User: The binder covers a largely acidic patch of helices and loops on a CdiI immunity protein domain-containing protein from Acidobacteriota.

Target: MTTNIPNAKPEITPANFPALRSFLRGYFHEDVADEYGTPVDAADQFCEDADGDERTAVANEWTLLMNLLQGRPLPEINQALIGKLGGAVRLNEEEIQQVSQIFARCLAVKPRKVANH

Starting 90-residue minibinder: MDELVDEYLPDLPERQRRQIRRAVRRRLQRLQQQQQQQGQQQQQPGQQQQQEEVVRRLLAALRDYLQQDPEIPMAEIAYFIFRELKRLLQ

The two are predicted to dock like this:
Amino acid sequence: MTTNIPNAKPEITPANFPALRSFLRGYFHEDVADEYGTPVDAADQFCEDADGDERTAVANEWTLLMNLLQGRPLPEINQALIGKLGGAVRLNEEEIQQVSQIFARCLAVKPRKVANH
Amino acid sequence: MDELVDEYLPDLPERQRRQIRRAVRRRLQRLQQQQQQQGQQQQQPGQQQQQEEVVRRLLAALRDYLQQDPEIPMAEIAYFIFRELKRLLQ
Repeated sequence: MTTNIPNAKPEITPANFPALRSFLRGYFHEDVADEYGTPVDAADQFCEDADGDERTAVANEWTLLMNLLQGRPLPEINQALIGKLGGAVRLNEEEIQQVSQIFARCLAVKPRKVANH
Repeated sequence: MDELVDEYLPDLPERQRRQIRRAVRRRLQRLQQQQQQQGQQQQQPGQQQQQEEVVRRLLAALRDYLQQDPEIPMAEIAYFIFRELKRLLQ
């Protein structure tokens, strides 16, 4: 059903979410339990591994995706993460909230960038 | 190890080589820690030479991987590094 609302929001595609897709493929992969333990731990490790540009791009695209999917059922969120964007990890509602909190903190504070002593 | 990344990946920008050094070091440390917790790895003579050979084999494989797609993002390089180190340490 087409609506009269202009399409001001990007379609959920790899081209529109390139940094998030790279994160999902590189951290939310089939071996997440073996490498990181949990998806939440993997997201936390990404924030420690990434430099500022990559961190910002992924966190912003995650926020955009969650805003686009606000109010949608959990299976639709996971279809976007896995089927549309290439991740291999199915998240429950608590994990989605925790990952969102990690990325929000990841953007807010970066005290380790200059630690070279 | 730092010189090994420069030897195998000389055409990458310095920033990317630094990211790869950190990724290798962190994954290697984590995998060795996991083996110690499982009681599978003991201190042995020549362990540094064995570790260097593993890193050389990893970097040769990474060089070939990047030749196929030079624009692979660092996050996906990190997963490649984990997979290859795990295979080489088995």

How do they meet?

Expert: Binder helix 2 offers arginines to target carboxylates, while helix 4 lies across the target's S22 to E35 stretch. All structures and outcomes here are computed predictions about the interface, not measurements.

User: The first round combines R30Y and Q34E in helix 2 with F82L in helix 4. R30 and Q34 hydrogen-bond to the target backbone at E35 and D34 respectively, and F82 rests against both. Is the variant a poorer binder than the start?

Expert: Yes, it is predicted to be poorer. The binder shifts, Y30 meets target D34, L82 meets target H29, and E34 has no stable partner. No single substitution can be blamed.

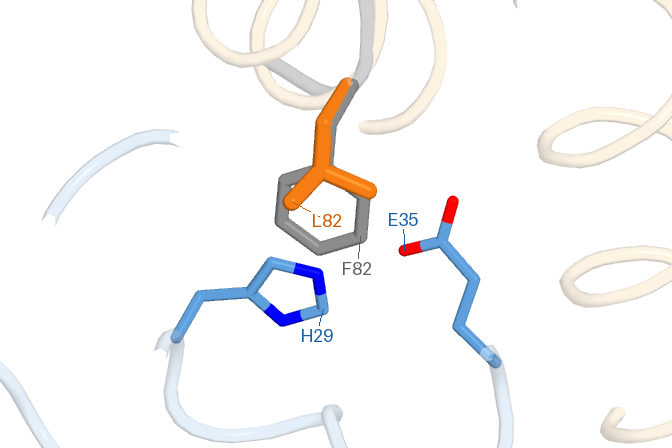
F82L near target H29 and E35, with the old binder overlaid on the new pose (old side chain gray, new orange, target residues blue). Here and below, any dashes link polar atoms that lie close in one sampled model; the text goes by what most predictions agree on, which may be fewer bonds.

User: In helix 4, A78 grazes target Y27 and E35. Does A78K make a weaker or stronger partner?

Expert: Much weaker, the prediction suggests. K78 hydrogen-bonds to target Y27 and pairs with target D49, but the binder moves and its R26 loses D49. Lysine may be too long for the original fit.

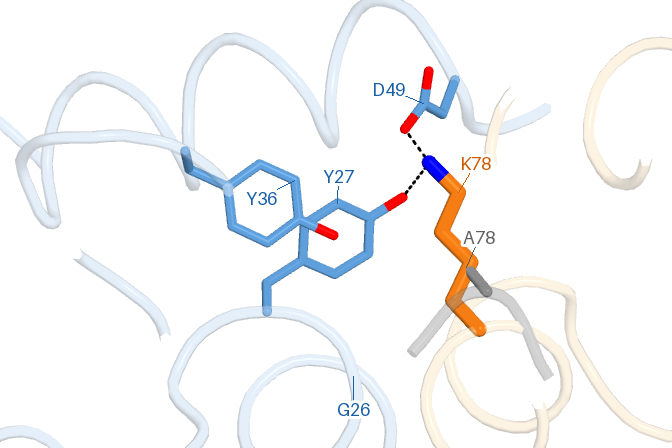
A78K near target Y27 and D49.

User: Y79, in helix 4, sits against target G26, H29 and D31, hydrogen-bonding to D31. Does Y79T improve binding?

Expert: No, predicted binding declines sharply, and no reliable pose emerges. Threonine probably cannot span the surface the ring covers.

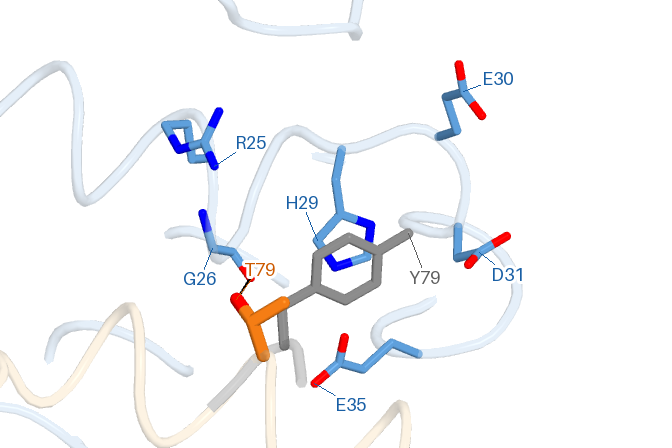
Y79T near target G26, H29 and D31.

User: Does replacing that same ring through Y79E give a poorer binder?

Expert: Yes, far poorer as modelled. In a shifted pose, E79 touches target R25 and G26, without the D31 bond. A carboxylate likely makes a poor substitute for an aromatic ring beside this acidic loop.

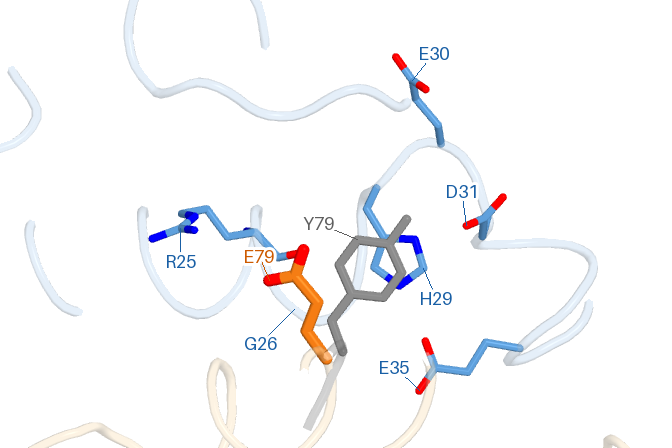
Y79E near target R25, G26 and D31.

User: A75, in helix 4, contacts target Y27. Is the A75P variant weaker or stronger?

Expert: Stronger, by prediction, so it becomes the running best. P75 nestles against target S22, F23, Y27 and E54. Its compact ring probably fills this partly aromatic site, and proline is often tolerated near a helix's start.

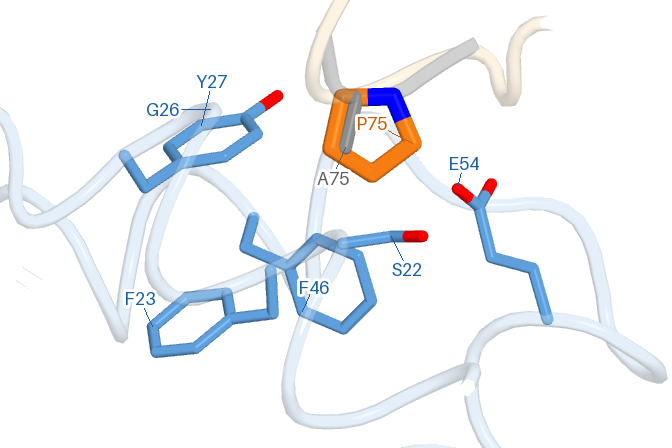
A75P near target S22, F23, Y27 and E54.

User: R27, in helix 2, pairs with target E35 and hydrogen-bonds to target Y36. Does R27N improve on the running best?

Expert: No, computed binding is on a par, so R27 stays. N27 makes no lasting contact, but binder R26 picks up target E35, perhaps compensating.

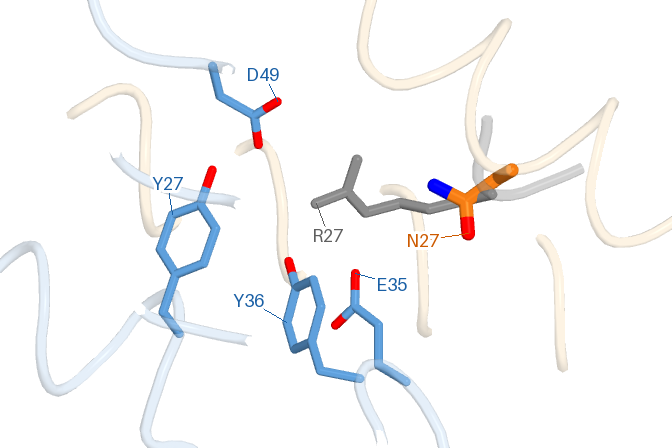
R27N near target E35 and Y36.

User: Binder F82 lies against target D34 and E35. Is the F82H variant a poorer binder?

Expert: Yes, it is expected to be far poorer. H82 turns to target H29, E30 and D31, the binder shifts, and its P75 loses target E54. Phenylalanine's larger, nonpolar ring may help hold the original pose.

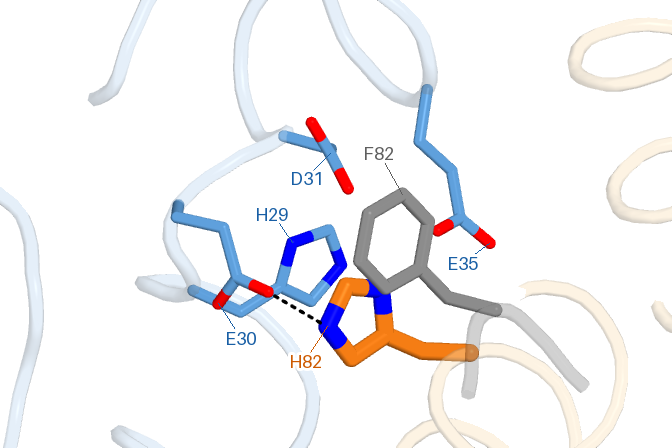
F82H near target H29, E30 and D31, with the old binder overlaid on the new pose.

User: This round puts R22K, R26H and Q34L in helix 2. R22 skims target D49, R26 pairs with it and touches target Q45, and Q34 skims target D34. Weaker or stronger?

Expert: Apparently neither, in the prediction, so none is kept. K22 brushes target E48, and H26 retains Q45 without the salt bridge. L34 settles against D34, possibly offsetting that loss.

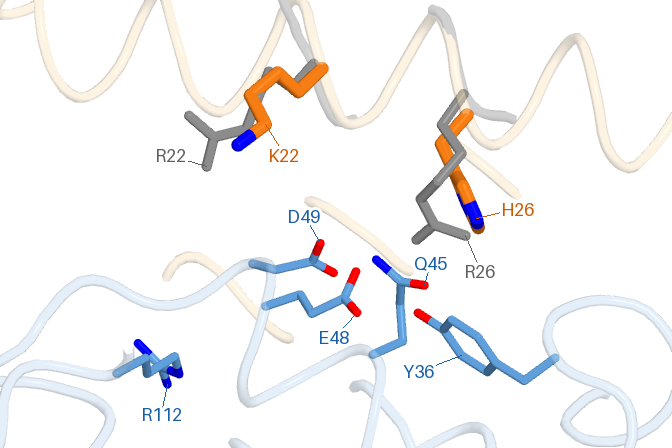
R26H and R22K near target Q45, E48 and D49.

User: Does F82V, removing the binder's ring from target D34 and E35, improve binding?

Expert: No, modelled binding falls steeply, with no dependable placement. Valine is short and suits helices poorly. Together with the histidine and leucine variants, this suggests the site prefers phenylalanine's shape.

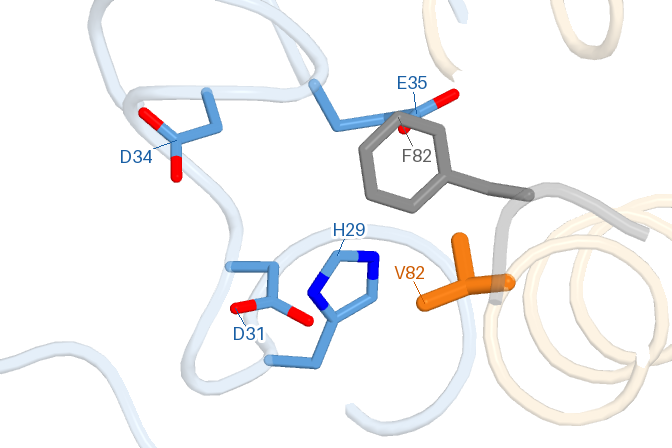
F82V near target D34 and E35.

User: Next come R30E, P75L and E76M. R30 bonds to target E35's backbone, P75 fills the site by target Y27, and helix 4's E76 pairs with target R25. Is this a poorer binder?

Expert: Yes, far poorer by prediction. Without a trustworthy pose, contacts cannot explain it, though charge repulsion, crowding and a lost salt bridge are all plausible.

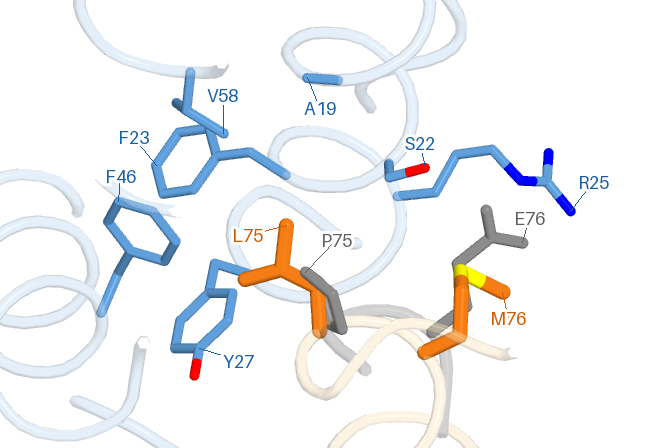
P75L and E76M near target F23, R25 and Y27.

User: R15, in helix 2, forms a salt bridge with target D51. Is the R15K variant weaker or stronger?

Expert: Neither, as computed, so R15 remains. Lysine preserves the bridge, suggesting that either positive side chain serves.

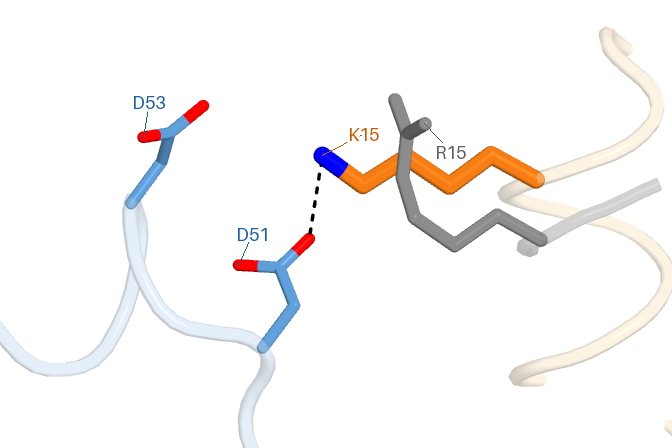
R15K near target D51 and D53.

User: This round combines R30Y, P73A and K86R. R30 bonds to target E35's backbone, loop residue P73 touches target S22, and helix 4's K86 pairs with target D34. Does binding improve?

Expert: Yes, predicted binding improves, and all three join A75P in the running best. Y30 lies against target E35 and hydrogen-bonds to D34's backbone, A73 only grazes S22, and R86 bridges target D31 and D34. Tyrosine's packing and arginine's broader charged group may help, but their contributions are not isolated.

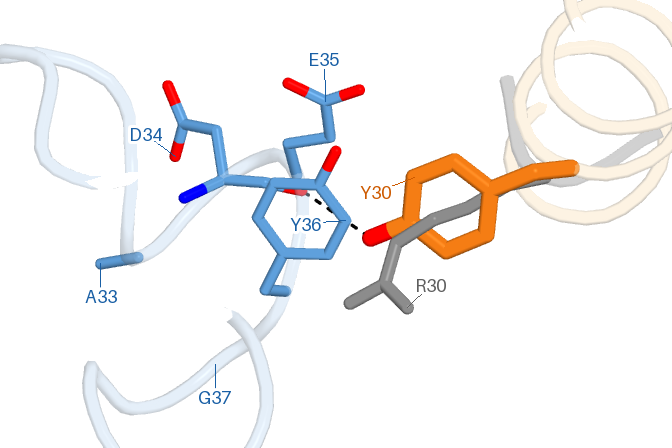
R30Y near target D34 and E35.

User: Consider R15E, R26K and R27H. R15 pairs with target D51, R26 with target D49, and R27 with target E35 and D49. Is this a poorer binder than the running best?

Expert: Yes, much poorer as modelled. E15 puts a negative charge beside D51, K26 keeps its bridge, and H27 only hydrogen-bonds to E35. Repulsion and reduced positive charge are likely causes, though the substitutions cannot be separated.

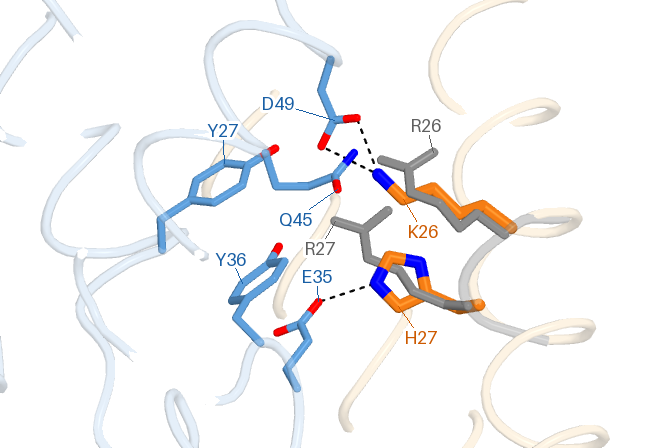
R26K and R27H near target E35 and D49.

User: What about R15A, E76H and A78S? R15 pairs with target D51, E76 touches target S22 and pairs with target R25, and A78 skims target E35. Weaker or stronger?

Expert: Far weaker, the prediction indicates. A15 loses D51, H76 merely rests against R25, and S78 makes only glancing contacts. Losing two salt bridges together may account for it.

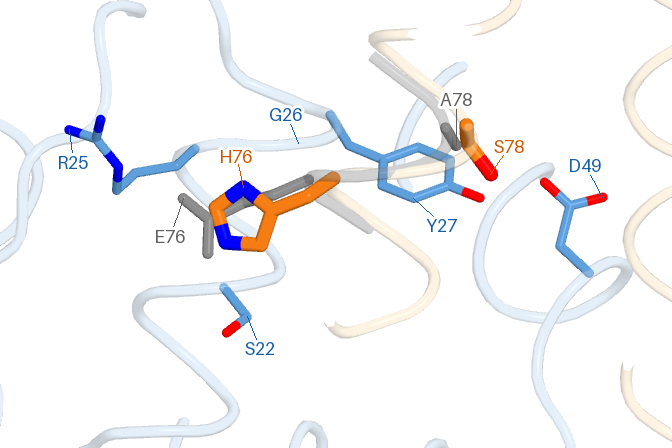
E76H and A78S near target S22, R25 and Y27.

User: Take R15L, Y79F and R86E. R15 pairs with target D51, Y79 hydrogen-bonds to target D31, and R86 bridges target D31 and D34. Does binding improve?

Expert: No, computed binding drops greatly, leaving no credible pose. Phenylalanine lacks the bonding hydroxyl, leucine lacks the charge, and glutamate would face acidic residues, so any could contribute.

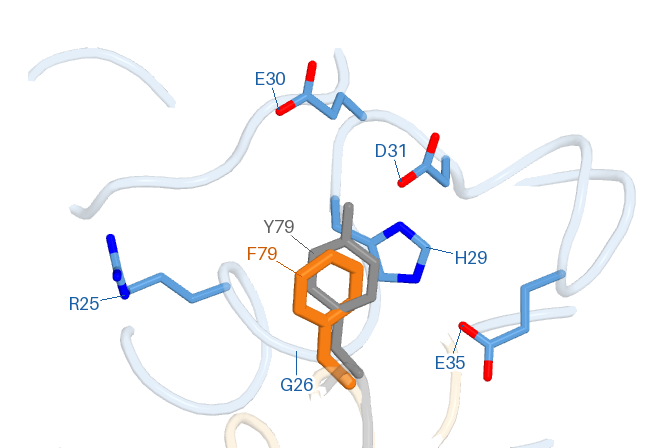
Y79F near target H29 and D31, with the variant overlaid on the earlier design's pose.

User: This round brings Q19R, Y30K and E76Q. Helix 2's Q19 brushes target D51 and E54, Y30 engages target D34 and E35, and E76 pairs with target R25. Is this a poorer binder?

Expert: Yes, it is predicted to be poorer. R19 gains salt bridges to D51 and E54, but K30 hardly reaches E35, and Q76 touches R25 without pairing charges. The losses seem to outweigh the gain.

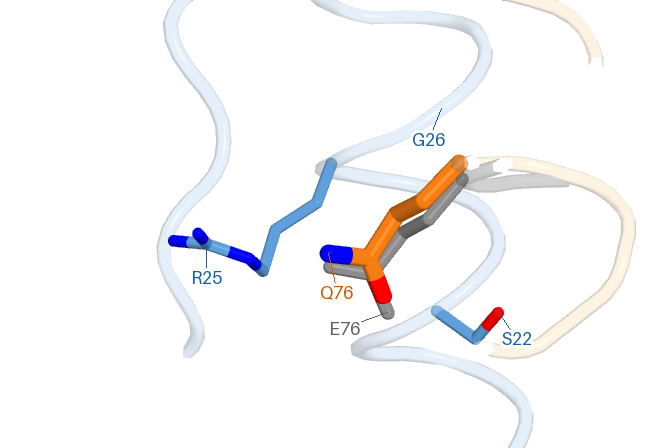
E76Q near target S22 and R25.

User: Which design comes out best overall?

Expert: The one carrying R30Y, P73A, A75P and K86R, which has a confidently modelled interface and is predicted to bind far better than the start.

Its sequence: MDELVDEYLPDLPERQRRQIRRAVRRRLQYLQQQQQQQGQQQQQPGQQQQQEEVVRRLLAALRDYLQQDPEIAMPEIAYFIFRELRRLLQ

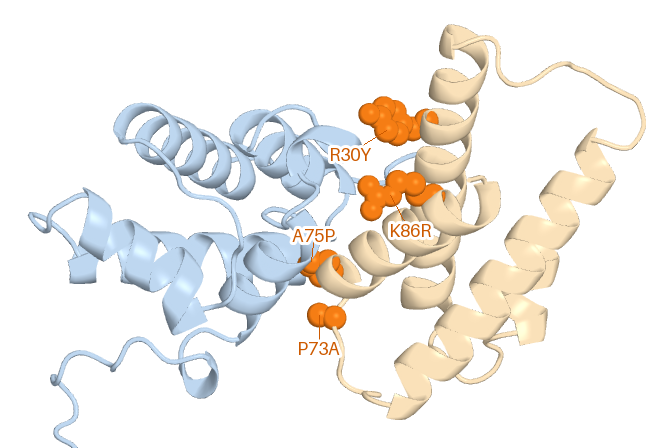
The whole final complex, with the target pale blue, the binder pale orange and side chains that differ from the start as orange spheres.

User: What does this target want from a binder?

Expert: The predictions favor a closely fitting helix 4: proline at 75 against target F23 and Y27, small alanine at 78, tyrosine at 79 reaching target D31, and phenylalanine at 82 over target D34 and E35.

Around that core, they favor complementary charges: arginine or lysine at 15 for target D51 and, judging from combined substitutions, glutamate at 76 for target R25 and arginine at 86 for target D31 and D34, along with tyrosine at 30. Binder R26 and R27 add salt bridges, though each appears replaceable while the other remains.

The predictions argue against lysine at 78, smaller replacements for the rings at 79 and 82, and probably acidic side chains facing the target's carboxylates.